Client: Which surface does my minibinder cover on its target, a DUF1284 domain-containing protein from Methanohalophilus?

Target: MRKIRAHHLLCMQGFHGHGYSPTFIERMKTILAIMKFKPDEEIELVACCDDICTCCPHNVDSICQKTGDNGVQIRDTDLLILKKLGFEEGYSGTYNHLVDYMKNQLSSDDIFEICGGCSWKSKCLWYLENLGLKGLKDT

Starting binder: NNLSEEEKLEFQEMQVAAVLRLAEKRREKGLGENEDGEKIIEDFVRFLGRSYKLLEKKYSDAEEMKAAFSEIMSDGIDYYFDKLLQ

Predicted structure:
Amino acid sequence: MRKIRAHHLLCMQGFHGHGYSPTFIERMKTILAIMKFKPDEEIELVACCDDICTCCPHNVDSICQKTGDNGVQIRDTDLLILKKLGFEEGYSGTYNHLVDYMKNQLSSDDIFEICGGCSWKSKCLWYLENLGLKGLKDT
Amino acid sequence: NNLSEEEKLEFQEMQVAAVLRLAEKRREKGLGENEDGEKIIEDFVRFLGRSYKLLEKKYSDAEEMKAAFSEIMSDGIDYYFDKLLQ
Repeated sequence: MRKIRAHHLLCMQGFHGHGYSPTFIERMKTILAIMKFKPDEEIELVACCDDICTCCPHNVDSICQKTGDNGVQIRDTDLLILKKLGFEEGYSGTYNHLVDYMKNQLSSDDIFEICGGCSWKSKCLWYLENLGLKGLKDT
Repeated sequence: NNLSEEEKLEFQEMQVAAVLRLAEKRREKGLGENEDGEKIIEDFVRFLGRSYKLLEKKYSDAEEMKAAFSEIMSDGIDYYFDKLLQ
């Protein structure tokens, strides 16, 4: 069963070719295409390094070193997402079902809490779309 | 050559669209999943990356490069789709 860490499920919605390295970007393209090619394949949501992480320059010995805390903050973000969705680590479903559920359960405020510190938020289509929706509701 | 960061991202967007189109095209034909399909998708992603690098060396004008790349991507979709049918 393919493993996708929880915050990657969110990042995949806003991805359009940005990322940490050429190999990371290639892996994201591949995984997104596979999810469309195999719509009935179940995936497992995790709070640890996944298939995408294997191609990330921040991955050291299966731990994300991006935040300099041996992966604690990144794992806490994954666990926060799982908690907001009402899932335990290892919850499984098809990509499309999990994406649809996530979009129905997470508010714009949740997205700002989860992604507000992300280095890529100015390029992330999903984060920007949630900003636009919030702006429309406030005006 | 001297593509801006924005122009480089546009070429990445074109590649994302092409890979998703390949995956969607098989589904539109009502065909089942192929055991080798993940490898074929991975090969297509790498083909697009290599094609981009070659065109980057050949073209100095971003619009001419986009036109050439669009043609290569269309041909590539057809070629790799035929592989998915096997």

Consultant: Mainly a helix and its flanking loops. Binder helix 1 runs from the target's His16 loop past Lys29 and Ala33 to Phe37, with helix 2 alongside. The structures are computed, and every effect on binding is a judgment from a model's assessment of the interface, not a measurement.

Client: What about E13M, A23L and E42Q? Binder Glu13 hydrogen-bonds to target His16, Ala23 sits against target Ala33, Lys36 and Phe37, and Glu42 pairs with target Arg27.

Consultant: Predicted affinity decreases sharply, and no reliable pose emerges. Leucine may crowd alanine's niche, and two polar interactions are altered, but these effects can't be separated.

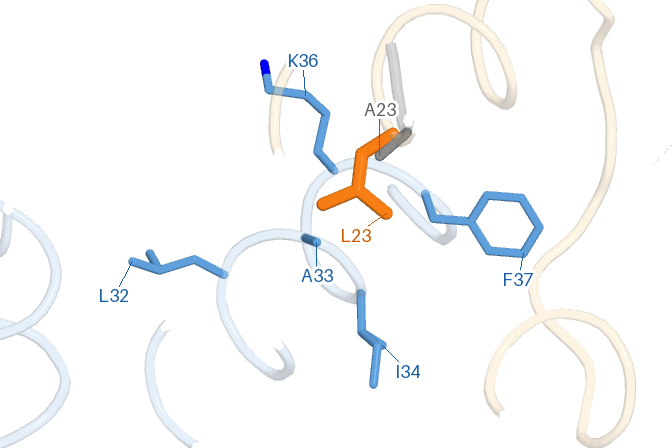
A23L overlaid on the parent's pose near target Ala33, Lys36 and Phe37, with the old side chain gray, the new orange and target residues blue. The close-ups each come from a single predicted structure, whose polar contacts are dashed; the text follows the consensus of the predictions, so the two can differ.

Client: And L9T, E42L and R46Y? Binder Leu9 lies against target His16, Gly17 and His18, Glu42 has its salt bridge, and Arg46 grazes target Glu26.

Consultant: This variant is predicted to impair binding severely, leaving its placement uncertain. Threonine probably covers less of the loop, and leucine cannot form a salt bridge.

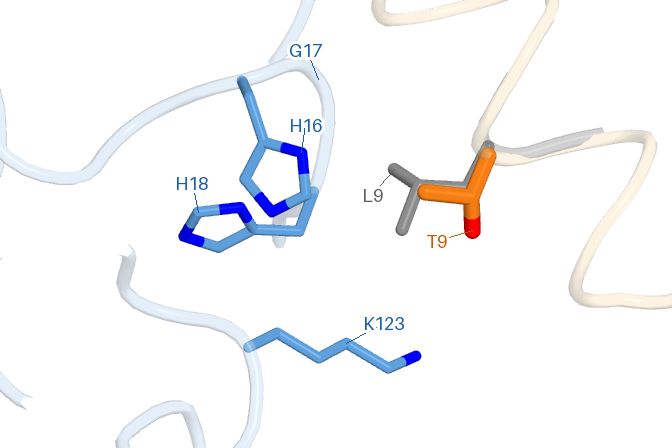
L9T overlaid on the parent's pose beside target His16, Gly17 and His18.

Client: How about E13S and V19A? Binder Glu13 bonds to target His16, and Val19 rests on target Ala33.

Consultant: Predicted affinity increases, making this the parent, the design that further mutations build on. Binder Ser13 hydrogen-bonds to target His16, including backbone to backbone, while Ala19 only brushes target Ala33. Smaller side chains may let the helix settle closer to the loop.

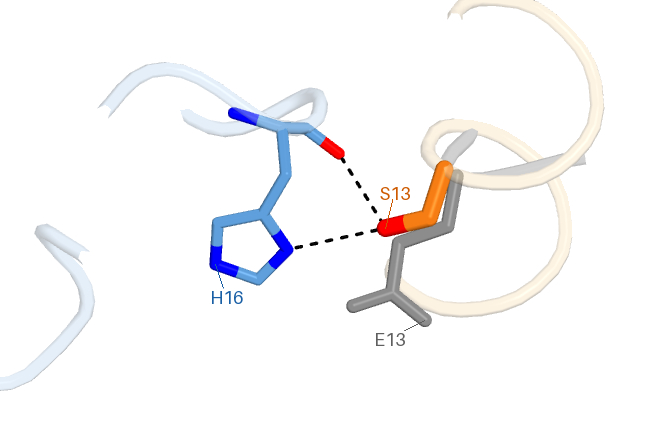
E13S beside target His16.

Client: Take L9N, Q12Y and G32F. Binder Leu9 covers the histidine loop, Gln12 touches target Gly17 and hydrogen-bonds to Lys29, and Gly32 skims target Phe37.

Consultant: Predicted affinity decreases steeply, with no dependable pose. Asparagine gives up nonpolar surface, and either new ring could be hard to accommodate.

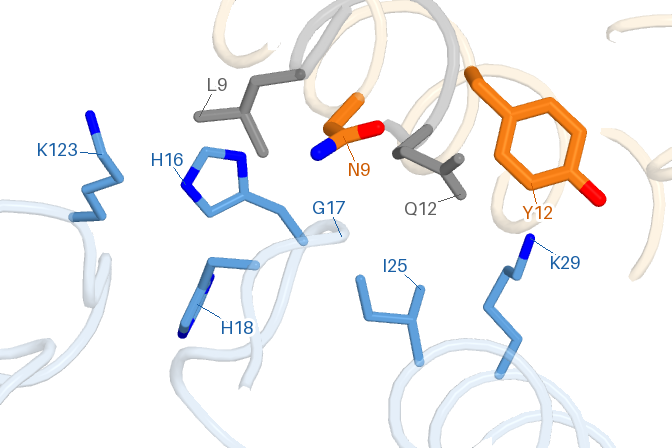
Q12Y and L9N overlaid on the parent's pose near target His16, Gly17, His18 and Lys29.

Client: What of E24D, R26M and N34E? Binder Glu24 touches target Lys36, Arg26 touches target Phe37, and Asn34 has no lasting contact.

Consultant: Together they are predicted to improve binding, and all three carry forward. Asp24 and Met26 keep the same partners, Glu34 has no stable one, and binder Arg27 gains a hydrogen bond to the backbone of target Lys36. Methionine plausibly suits the aromatic ring, and added negative charge may suit this lysine-rich edge.

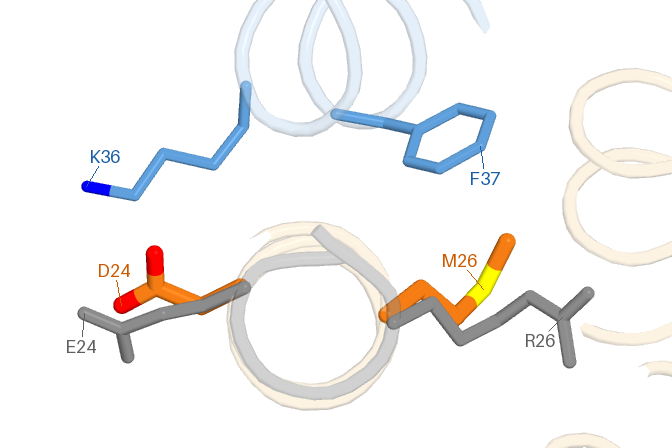
E24D and R26M beside target Lys36 and Phe37.

Client: Suppose we use L9Y, G37L and V45A. Binder Leu9 sits on the loop, Gly37 grazes target Phe37, and Val45 contacts target Lys29 and, at the start, Glu26.

Consultant: Predicted affinity decreases greatly. Binder Tyr9 keeps the loop contacts and reaches target Lys123, Leu37 meets target Phe37, and Ala45 retains target Lys29. But binder Gln12 loses its bond to Lys29, and Ser13 its backbone-to-backbone bond. The added bulk may shift helix 1.

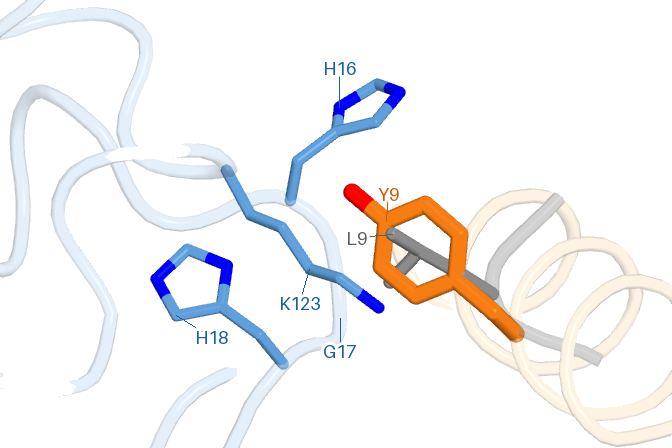
L9Y near target His16, Gly17, His18 and Lys123.

Client: And L3Y, Q12E and V16L? Binder Leu3 has no regular partner, Gln12 bonds to target Lys29, and Val16 touches target Phe15, His16 and Lys29.

Consultant: Predicted affinity increases, so this becomes the parent. Binder Glu12 forms a salt bridge with target Lys29 and touches Gly17 and Ile25. Leu16 lies against target Phe15, Lys29 and Leu32, while Tyr3 stays off the interface. Charge pairing and leucine's longer reach are both plausible contributors.

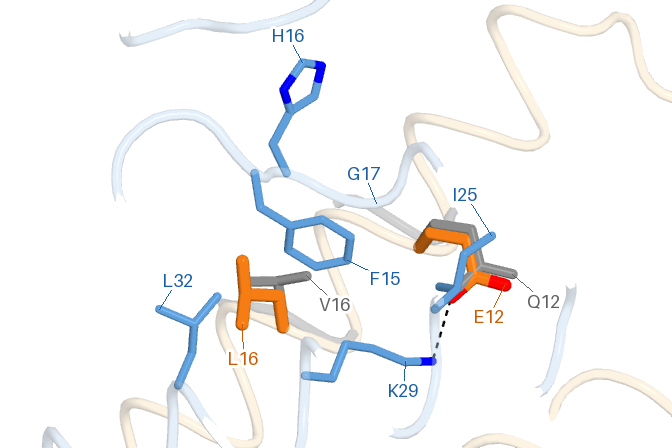
V16L and Q12E among target Phe15, Gly17, Ile25, Lys29 and Leu32.

Client: What do L31Q and E34N do? Binder Leu31 just reaches target Phe37, and Glu34 just reaches target Lys38.

Consultant: Predicted affinity is essentially unchanged, and the parent stays. Both new residues merely brush target Phe37, probably too lightly to matter. Since this reverses N34E, the earlier gain more likely came from E24D or R26M.

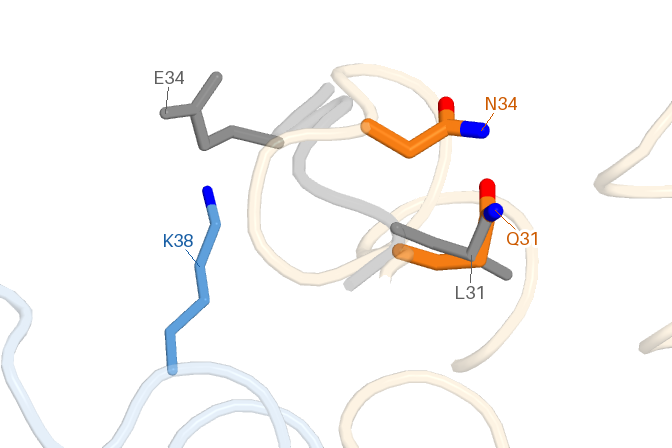
L31Q and E34N with target Lys38.

Client: Consider S13R, L20R and E34A. Binder Ser13 bonds to the backbone of target His16, Leu20 leans on target Lys36, and Glu34 grazes target Lys38.

Consultant: They are predicted to impair binding. Binder Arg13 touches His16 without those hydrogen bonds, Arg20 puts positive charge beside Lys36, and Ala34 has no steady contact. Binder Arg27 trades its backbone bond for a salt bridge with target Asp40, which apparently doesn't compensate.

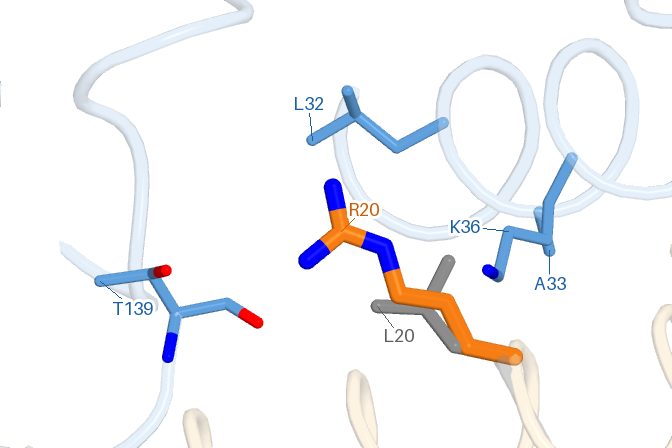
L20R near target Leu32, Ala33 and Lys36.

Client: What about A23L with R27E? Binder Ala23 occupies its niche, while Arg27 bonds to the backbone of target Lys36 and touches Phe37 and Pro39.

Consultant: Predicted affinity decreases drastically, and the model finds no convincing pose. Glutamate cannot donate arginine's hydrogen bond, and leucine again may be too large.

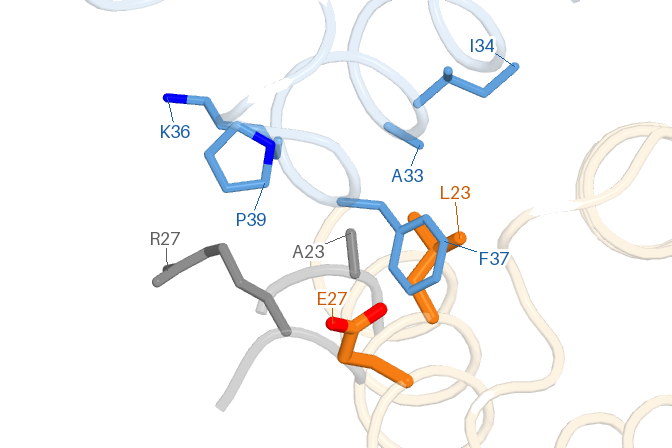
A23L and R27E overlaid on the parent's pose near target Ala33, Lys36, Phe37 and Pro39.

Client: And L9K with Q15N? Binder Leu9 spans three loop residues, and Gln15 hydrogen-bonds to target Lys29.

Consultant: The pair is predicted to impair binding heavily. Binder Asn15 keeps the bond, but Lys9 retains only His16 of the loop and approaches the like-charged target Lys137. Binder Ser13 also loses its backbone bonds. That points toward L9K, without isolating it.

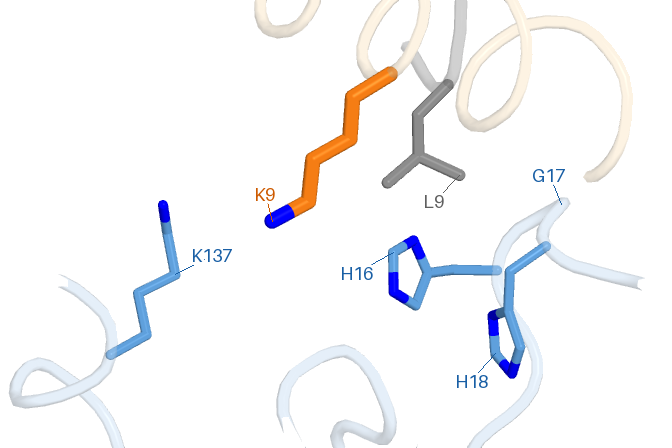
L9K near target His16, Gly17, His18 and Lys137.

Client: How do L20A, A23L and R46H fare? Binder Leu20 and Ala23 both touch target Lys36, Ala23 also meets Ala33 and Phe37, and Arg46 skims target Glu26.

Consultant: Predicted affinity decreases by a wide margin. Binder His46 gains a hydrogen bond to Glu26, but neither Ala20 nor Leu23 holds Lys36. Farther along, binder Leu9 slips off target Gly17 and His18, suggesting that the whole helix is displaced.

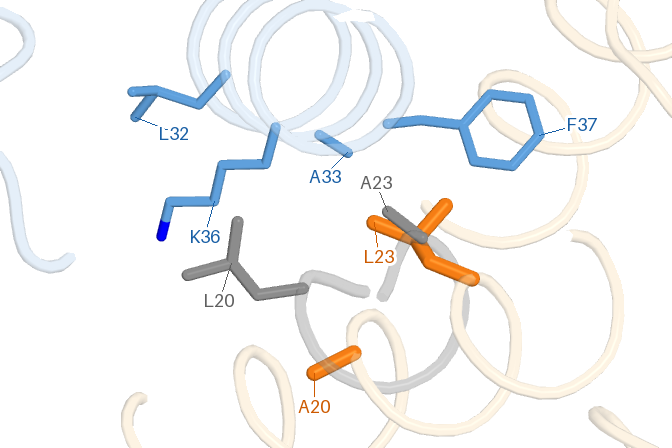
A23L and L20A beside target Leu32, Ala33, Lys36 and Phe37.

Client: What about L16F and A23M? Binder Leu16 sits among target Phe15, Lys29 and Leu32, and Ala23 among target Ala33, Lys36 and Phe37.

Consultant: Here predicted affinity decreases sharply. Binder Phe16 leaves all three partners for target Lys36, Met23 keeps only Ala33 and Phe37, and Leu9 again loses much of the loop. Two enlarged side chains may prevent a close fit.

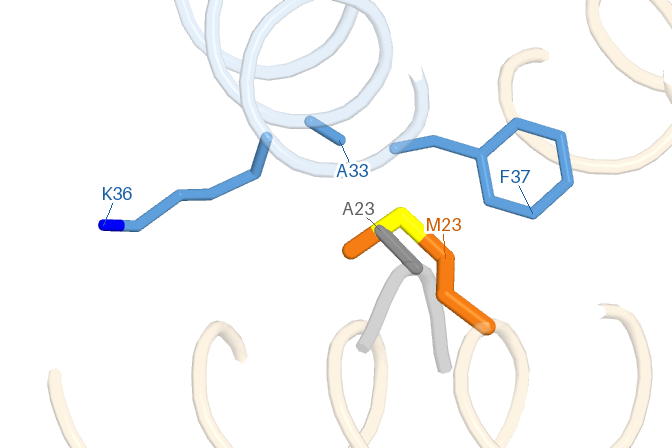
A23M beside target Ala33, Lys36 and Phe37.

Client: Take E12H, A23W and E38F. Binder Glu12 pairs with target Lys29, Ala23 fills its niche, and Glu38 pairs with target Arg2 and Lys38.

Consultant: This set is predicted to impair binding profoundly. The binder adopts a different pose, where none of the new residues holds a stable contact. Lost salt bridges and tryptophan's bulk could each contribute.

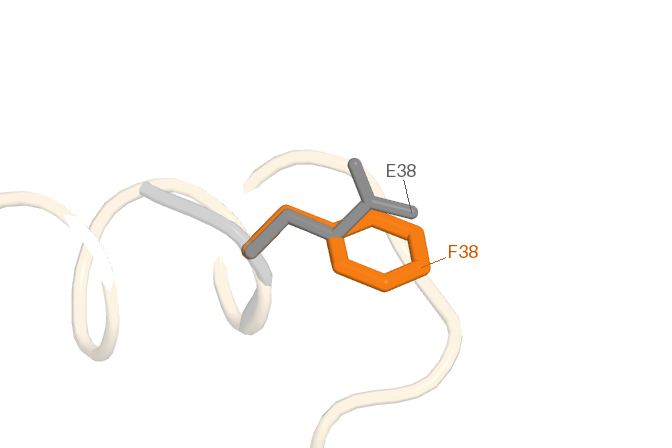
E38F with the parent overlaid on the variant's pose and no target residue near enough to draw.

Client: And E33D with K83R? Neither binder residue has a persistent target contact.

Consultant: Predicted affinity holds about level, so the parent is kept. Both replacements preserve charge and stay off the interface, which likely explains it.

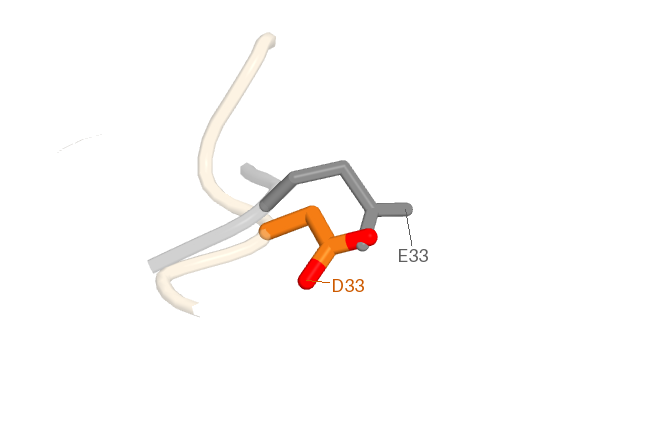
E33D, with no target residue near enough to draw.

Client: What about S13A, L16Y and V45I? Binder Ser13 bonds to target His16, Leu16 touches target Phe15, Lys29 and Leu32, and Val45 touches target Lys29.

Consultant: Predicted affinity decreases. Binder Tyr16 adds target His16 and Ile45 adds target Thr30, but Ala13 only grazes the loop. The extra packing seemingly fails to replace serine's hydrogen bonds, though it could itself cause crowding.

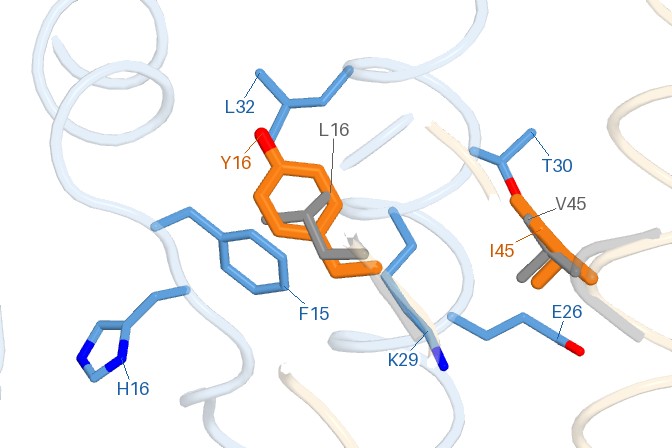
L16Y and V45I near target Phe15, His16, Lys29, Thr30 and Leu32.

Client: Which design comes out best overall?

Consultant: The one carrying L3Y, Q12E, E13S, V16L, V19A, E24D, R26M and N34E. Its modelled interface is confident, and its predicted affinity is far above the start's.

Its sequence: NNYSEEEKLEFESMQLAAALRLADKMREKGLGEEEDGEKIIEDFVRFLGRSYKLLEKKYSDAEEMKAAFSEIMSDGIDYYFDKLLQ

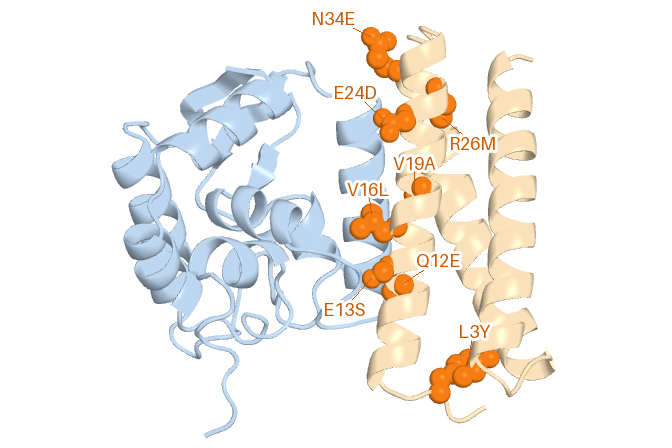
The whole final complex, with the target pale blue, the binder pale orange and side chains that differ from the start as orange spheres.

Client: So what does this target want?

Consultant: Mutations always came in groups, so individual preferences are inferences. At the target's His16 loop, the predictions favor binder Leu9 for nonpolar cover and a small hydrogen-bonding Ser13. Target Lys29 suits an acidic Glu12 and a polar Gln15, with the medium-sized Leu16 reaching target Phe15 and Leu32.

Around target Lys36 and Phe37, they favor binder Leu20, a tiny Ala23, an acidic Asp24, a nonpolar Met26 and Arg27 as a hydrogen-bond donor. On helix 2, keep Ile41 and Val45 for packing, Glu38 for target Arg2 and Lys38, and Glu42 for target Arg27.

Avoid enlarging binder Ala23 or replacing Leu9, since every such variant is predicted to bind far more weakly. Be wary, too, of rings at binder position 16, losing Ser13's bonds, and positive charges beside the target's lysines.